The target is a polymerase beta nucleotidyltransferase domain-containing protein from unclassified Bacteroidota.

Target sequence: MEKRIFKKINTMNQEDENLDTIRMAASLSLPNIGIILFGSRAGNNARSYSDYDLLIVVKDTMETTAKMRYKQLLRKILAKSGIMSDIFIESEEEIKIKSQLPGHIIKIAINEGIRI

Starting minibinder: EEEEEEEEEEEELEEIALLLVLLRLYAKKAAKSPKDGNGTKYAKRIIEIRRKLTRLMKKIRER

Every structure here is computed rather than measured, and every effect on binding is a call based on how a prediction model scored the interface.

## Positions 16, 20 and 23

What does I16P+L20W+L23I do to the starting binder? It is predicted to impair binding severely. The binder's first helix originally sets I16 against target I77, L20 against M24 and A25, and L23 against M24. The variant cannot be placed reliably. Proline may disrupt the helix, and tryptophan may be too bulky for this hydrophobic patch.

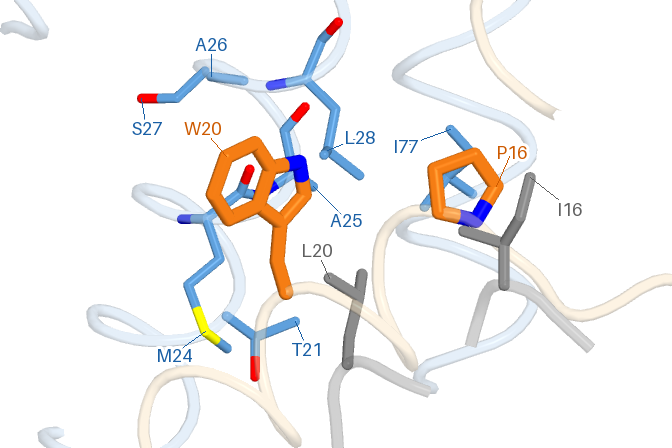
L20W and I16P laid onto the earlier pose near target M24, A25 and I77, with old side chains gray, new ones orange and target residues blue. Throughout, dashed lines are the polar contacts of just the one model drawn; the text follows the consensus of the predictions, so the two can differ.

## Positions 13, 14 and 23

How does L13R+E14A+L23Y fare? It is far inferior by the score, with no dependable binding pose. Binder L13 had rested against target K76 and K80, and E14 had formed a salt bridge with K80. Adding a positive charge and removing a negative one beside these lysines is a plausible cause, though Y23 may contribute.

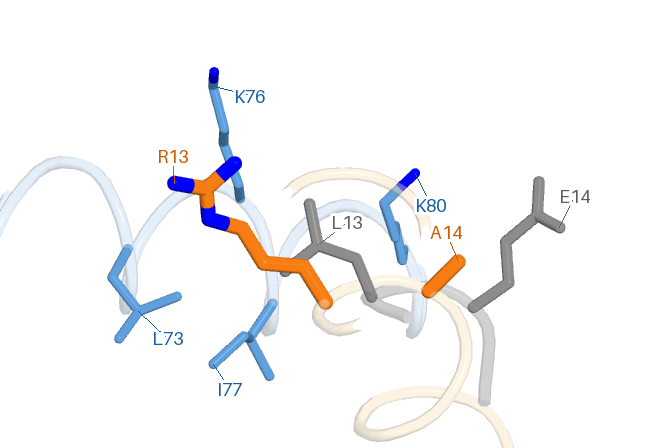
L13R and E14A beside target L73, K76, I77 and K80.

## Positions 16 and 23

Is there room for I16W+L23M? The calculation strongly disfavors it. The original binder residues touch target I77 and M24, respectively, but the variant finds no convincing placement. Methionine is a modest substitute for leucine, so crowding by tryptophan seems the likelier explanation.

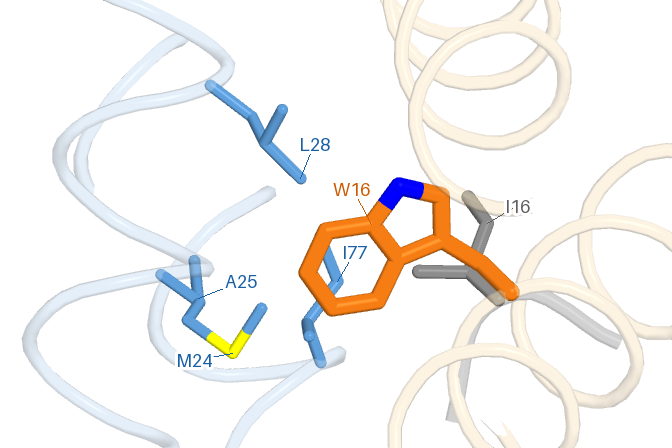
I16W near target M24, A25, L28 and I77.

## Positions 10, 54 and 61

What comes of E10D+T54R+R61M? The score is essentially unchanged. Binder D10 keeps the salt bridge to target K80, and position 54 still makes no lasting contact. On the second helix, R61 only grazed target R69, while M61 lies against R69 and L73. That closer fit brings no net gain here, and the starting design stays.

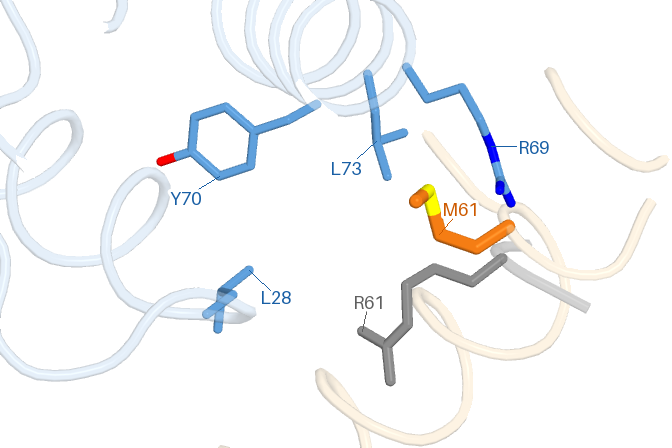
R61M near target L28, R69, Y70 and L73.

## Positions 50 and 61

And what about R50E+R61M? It is neither favored nor disfavored by the calculation. Binder M61 again meets target R69 and L73, while position 50 stays clear of the target. Binder E9 and E10 gain salt bridges to R69 and K76, but M57 loses touch with target I77. These changes are not kept.

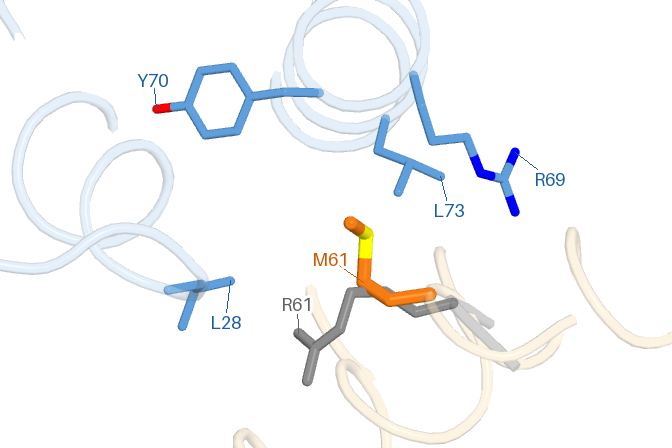
R61M with target R69, Y70 and L73.

## Positions 17 and 24

Does A17H+R24Y help? It is predicted to impair binding greatly. Binder H17 keeps alanine's contact with target K80 and adds a hydrogen bond to S81, but binder L13 comes away from K80. Y24 touches target E17, D20 and M24 as arginine did, yet cannot form the salt bridge to E17. Losing that charge pair may outweigh the new hydrogen bond.

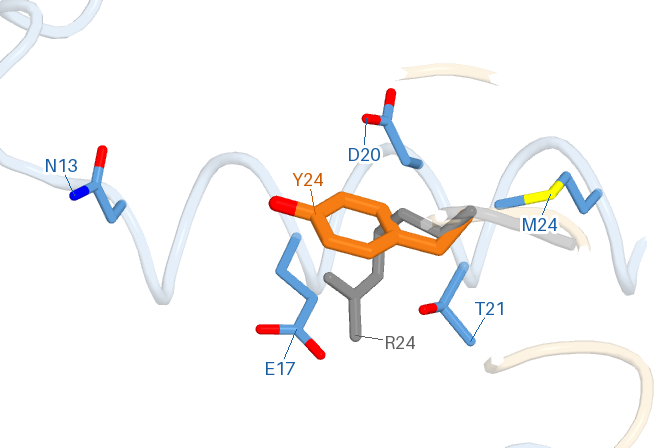
R24Y beside target E17, D20 and M24.

## Positions 9, 24 and 28

What follows from E9D+R24L+K28H? The variant is much inferior by the score, and it binds in a different modelled pose. The binder loses its salt bridges from E9 to target K76 and from R24 to target E17. L24 moves to target L28, while H28 hydrogen-bonds to D20 and touches M24. Those lost bridges may have helped hold the helix in register.

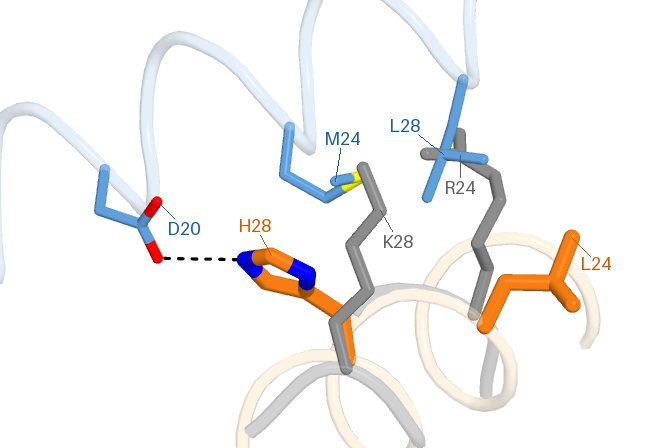
R24L and K28H near target D20, M24 and L28, with the old binder laid onto the new pose.

## Positions 13 and 61

How do the aromatics of L13Y+R61W perform? They are disfavored by the calculation. Binder Y13 extends leucine's reach to target L73 and I77, and W61 covers R69, Y70 and L73. However, binder M57 loses L73, and E10 replaces E9 as the partner of target K76. The large rings seem to gain contact at their neighbors' expense.

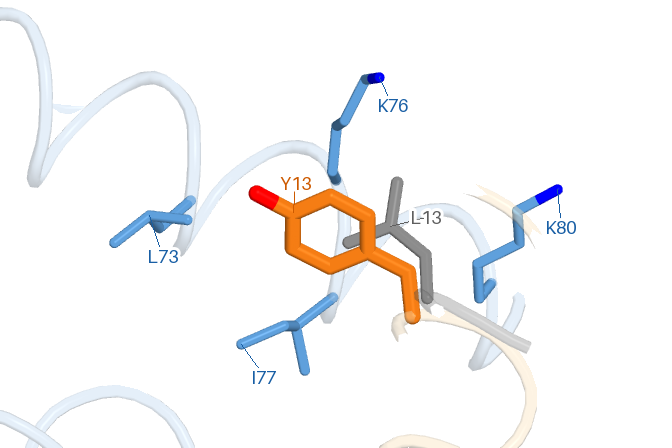
L13Y among target L73, K76, I77 and K80.

## Positions 13, 28 and 60

What is the effect of L13M+K28R+I60V? A large impairment of binding is predicted. Binder M13 adds contact with target L73 and I77, and R28 gains a salt bridge to D20. V60 retains isoleucine's contact with L73 and its backbone hydrogen bond to R69. These contacts do not explain the drop.

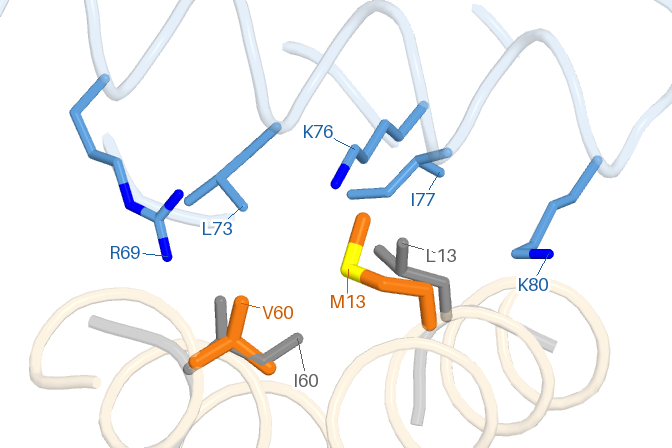
L13M and I60V near target R69, L73, K76, I77 and K80.

## Positions 46, 53 and 57

Where does I46V+L53I+M57R land? It is far inferior by the score, and its placement is uncertain. Binder I46 had no regular target partner, L53 touched target L28, and M57 lay against L28, L73 and I77. Putting a charged arginine into that hydrophobic cluster is the most plausible problem.

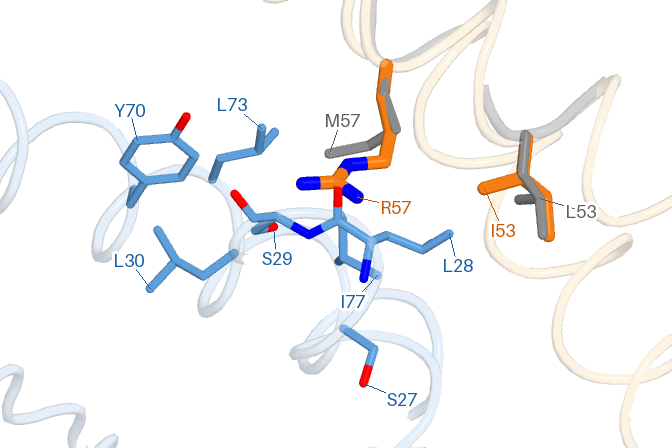
M57R and L53I laid onto the earlier pose near target L28, L73 and I77.

## Positions 13 and 20

Can the binder take L13Y+L20Y? The calculation disfavors the pair heavily and yields no trustworthy pose. Y13 still allowed a defined complex when paired with W61, so suspicion falls on Y20. Like tryptophan, it may not fit where leucine meets target M24 and A25.

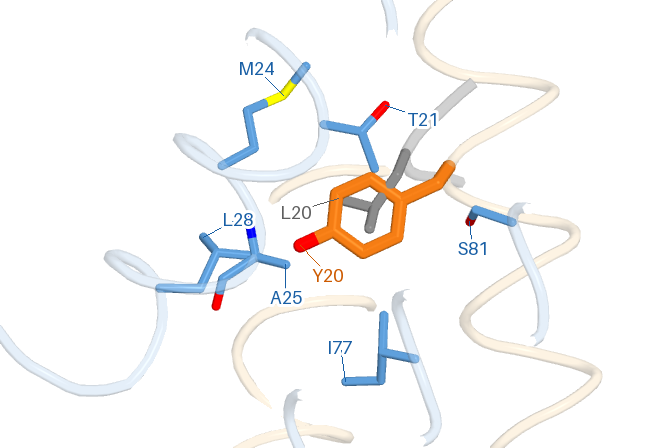
L20Y near target T21, M24, A25 and I77.

## Positions 20, 24 and 28

What happens with L20I+R24M+K28N? It is predicted to impair binding. Binder I20 keeps target M24 and A25 and adds T21, while N28 makes no lasting contact. Methionine at binder position 24 stays near target D20 but gives up the salt bridge to E17. Binder E9 also loses target K76, and M57 loses L73 and I77, so several losses may share the blame.

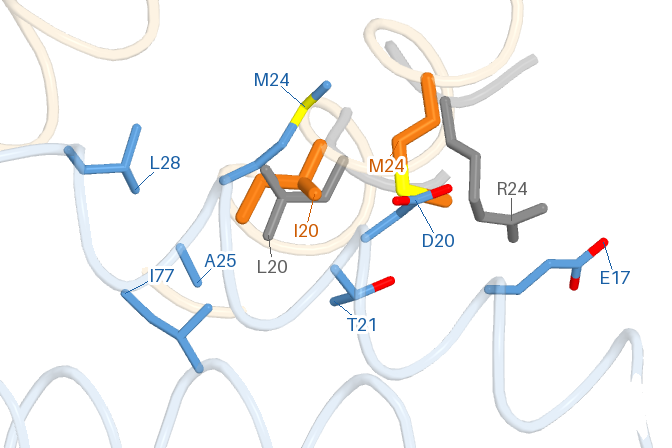
L20I and R24M near target E17, D20, T21, M24 and A25.

## Positions 16, 53 and 60

How does I16M+L53G+I60V compare? It is inferior by the score, by a wide margin. Binder M16 reaches beyond target I77 to L28 and L73, but G53 hardly meets L28, and V60 loses L73 and the hydrogen bond to R69. The salt bridges to target K76 and E17 also disappear. Glycine probably costs both hydrophobic contact and helix stability.

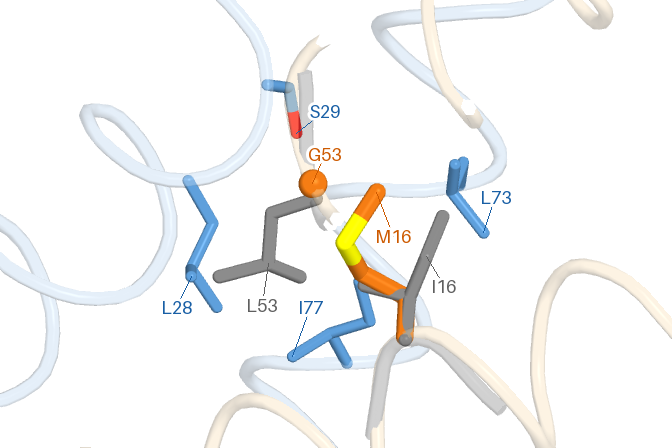
I16M and L53G near target L28, S29, L73 and I77, with the old binder laid onto the new pose.

## Positions 57 and 61

What does M57I+R61M bring? It is predicted to improve binding and becomes the best design so far. Binder I57 keeps target L28 and L73 but lets go of I77. M61 lies against R69 and L73 and makes a backbone hydrogen bond to R69. Earlier variants with R61M were neutral, which suggests the gain involves I57, alone or with M61. The less flexible isoleucine may seat the second helix better.

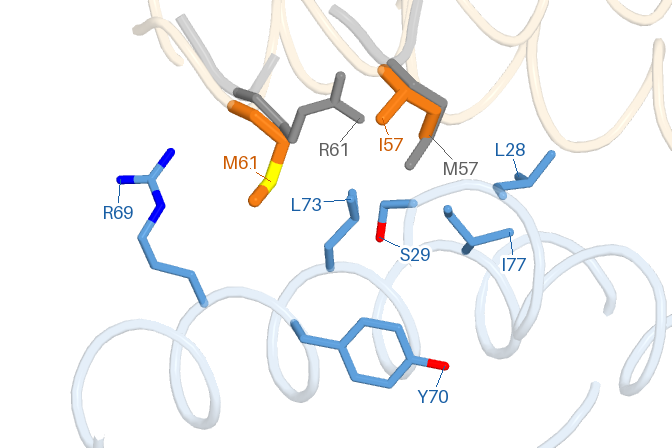
M57I and R61M near target L28, R69, Y70, L73 and I77.

## Positions 9, 20 and 24

What if E9D+L20D+R24E is added to that design? It is strongly disfavored by the calculation, with no reliable pose. Binder E9 had paired with target K76, and L20 had touched M24, A25 and L28. Aspartate at position 20 would put a charge on that hydrophobic patch, while binder E24 would likely repel target E17 and D20.

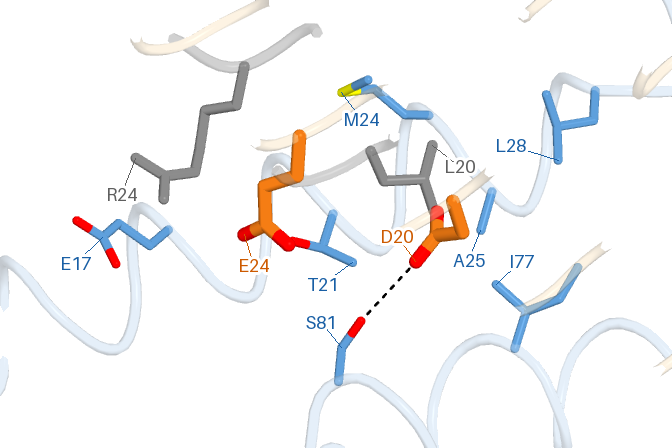
L20D and R24E near target E17, M24, A25 and L28.

## Positions 14, 50 and 53

How does E14T+R50E+L53I turn out? It is superior by the score and takes over as the best design so far. Binder T14 only brushes target K80, giving up glutamate's salt bridge. E50 now touches target L28, and I53 retains that contact. Binder I57 trades target L73 for S29, and M61 adds Y70. The second helix may sit better, though no single change can take the credit.

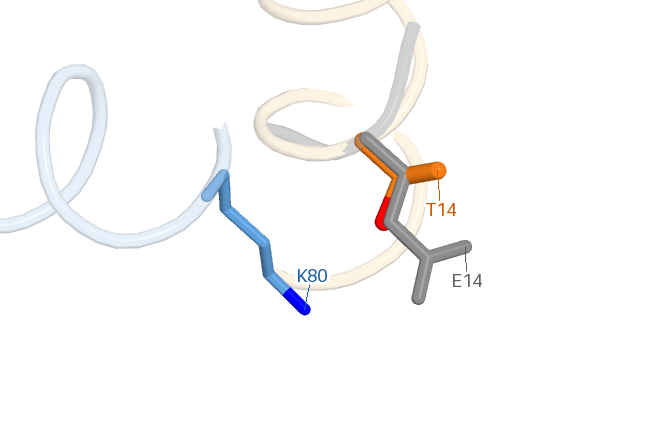
E14T beside target K80.

## Positions 32 and 54

Does K32A+T54R make a difference? Predicted binding stays about the same. Binder position 32 is off the interface with either residue. R54 leans on target L28, which threonine only skimmed, but this apparently adds little. Neither change is carried forward.

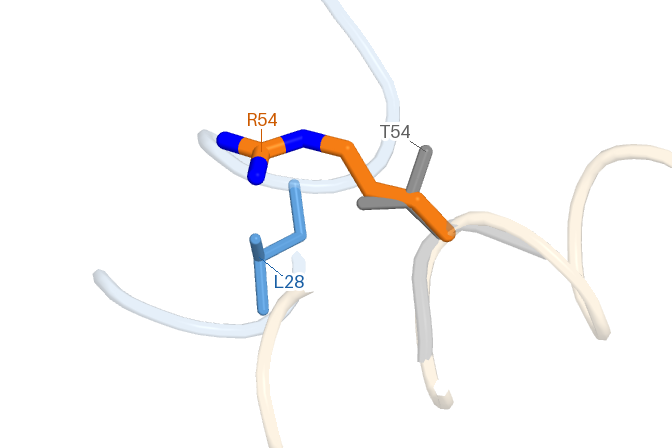
T54R beside target L28.

## Positions 10 and 11

What does the calculation make of E10D+E11R? It shows no real preference, so the best design so far stands. Binder D10 preserves the salt bridge to target K80, T14 gains a hydrogen bond to that lysine, and position 11 has no steady partner. Either acid seems to serve at position 10.

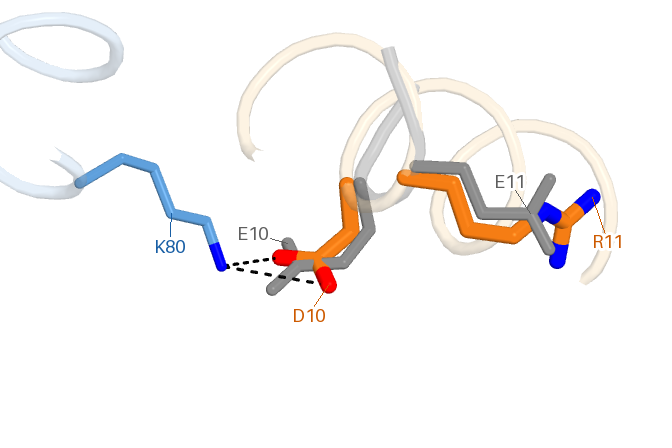
E10D and E11R near target K80.

## Positions 9 and 54

What is the result of E9R+T54G? It is predicted to impair binding sharply. Binder R9 loses glutamate's salt bridge to target K76 and brings a like charge near that lysine. G54 loses a faint contact with target L28 and may loosen the helix. Either change could be responsible.

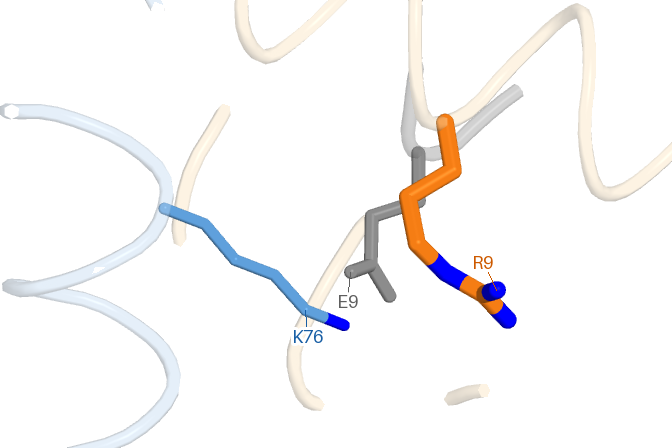
E9R near target K76.

## The resulting design

The best design overall carries E14T+R50E+L53I+M57I+R61M. It is far superior to the start by the score, and its interface is predicted with confidence.

Final sequence: EEEEEEEEEEEELTEIALLLVLLRLYAKKAAKSPKDGNGTKYAKRIIEIERKITRLIKKIMER

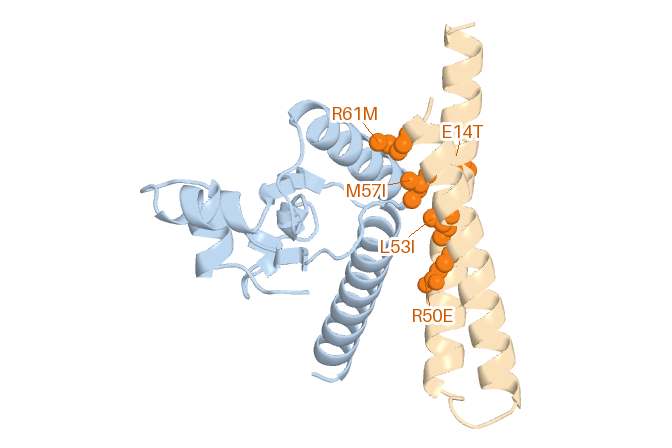
The whole final complex, with the target pale blue, the binder pale orange and side chains that differ from the start as orange spheres.

## What this target wants

The predictions favor aliphatic side chains across the target's hydrophobic patch of M24, A25, L28, L73 and I77. The binder's first helix supplies L13, I16, L20 and L23, with a small A17 against target K80. The second supplies I53 and I57 against target L28, I60 against L73, and M61 against R69, Y70 and L73.

At the edges, the predictions favor complementary charges: binder E9 for target K76, either acid at position 10 for K80, and binder R24 for target E17. Every variant that replaced E9 or R24 scored worse, whereas the salt bridge from binder E14 appears dispensable.

The calculation argues against aromatic rings at binder positions 13, 16 and 20, charges at 20 or 57, and proline or glycine within the helices. These changes all came in combinations, so each warning is an inference. Extra contacts alone do not reliably improve predicted binding, especially when existing ones are lost to make them.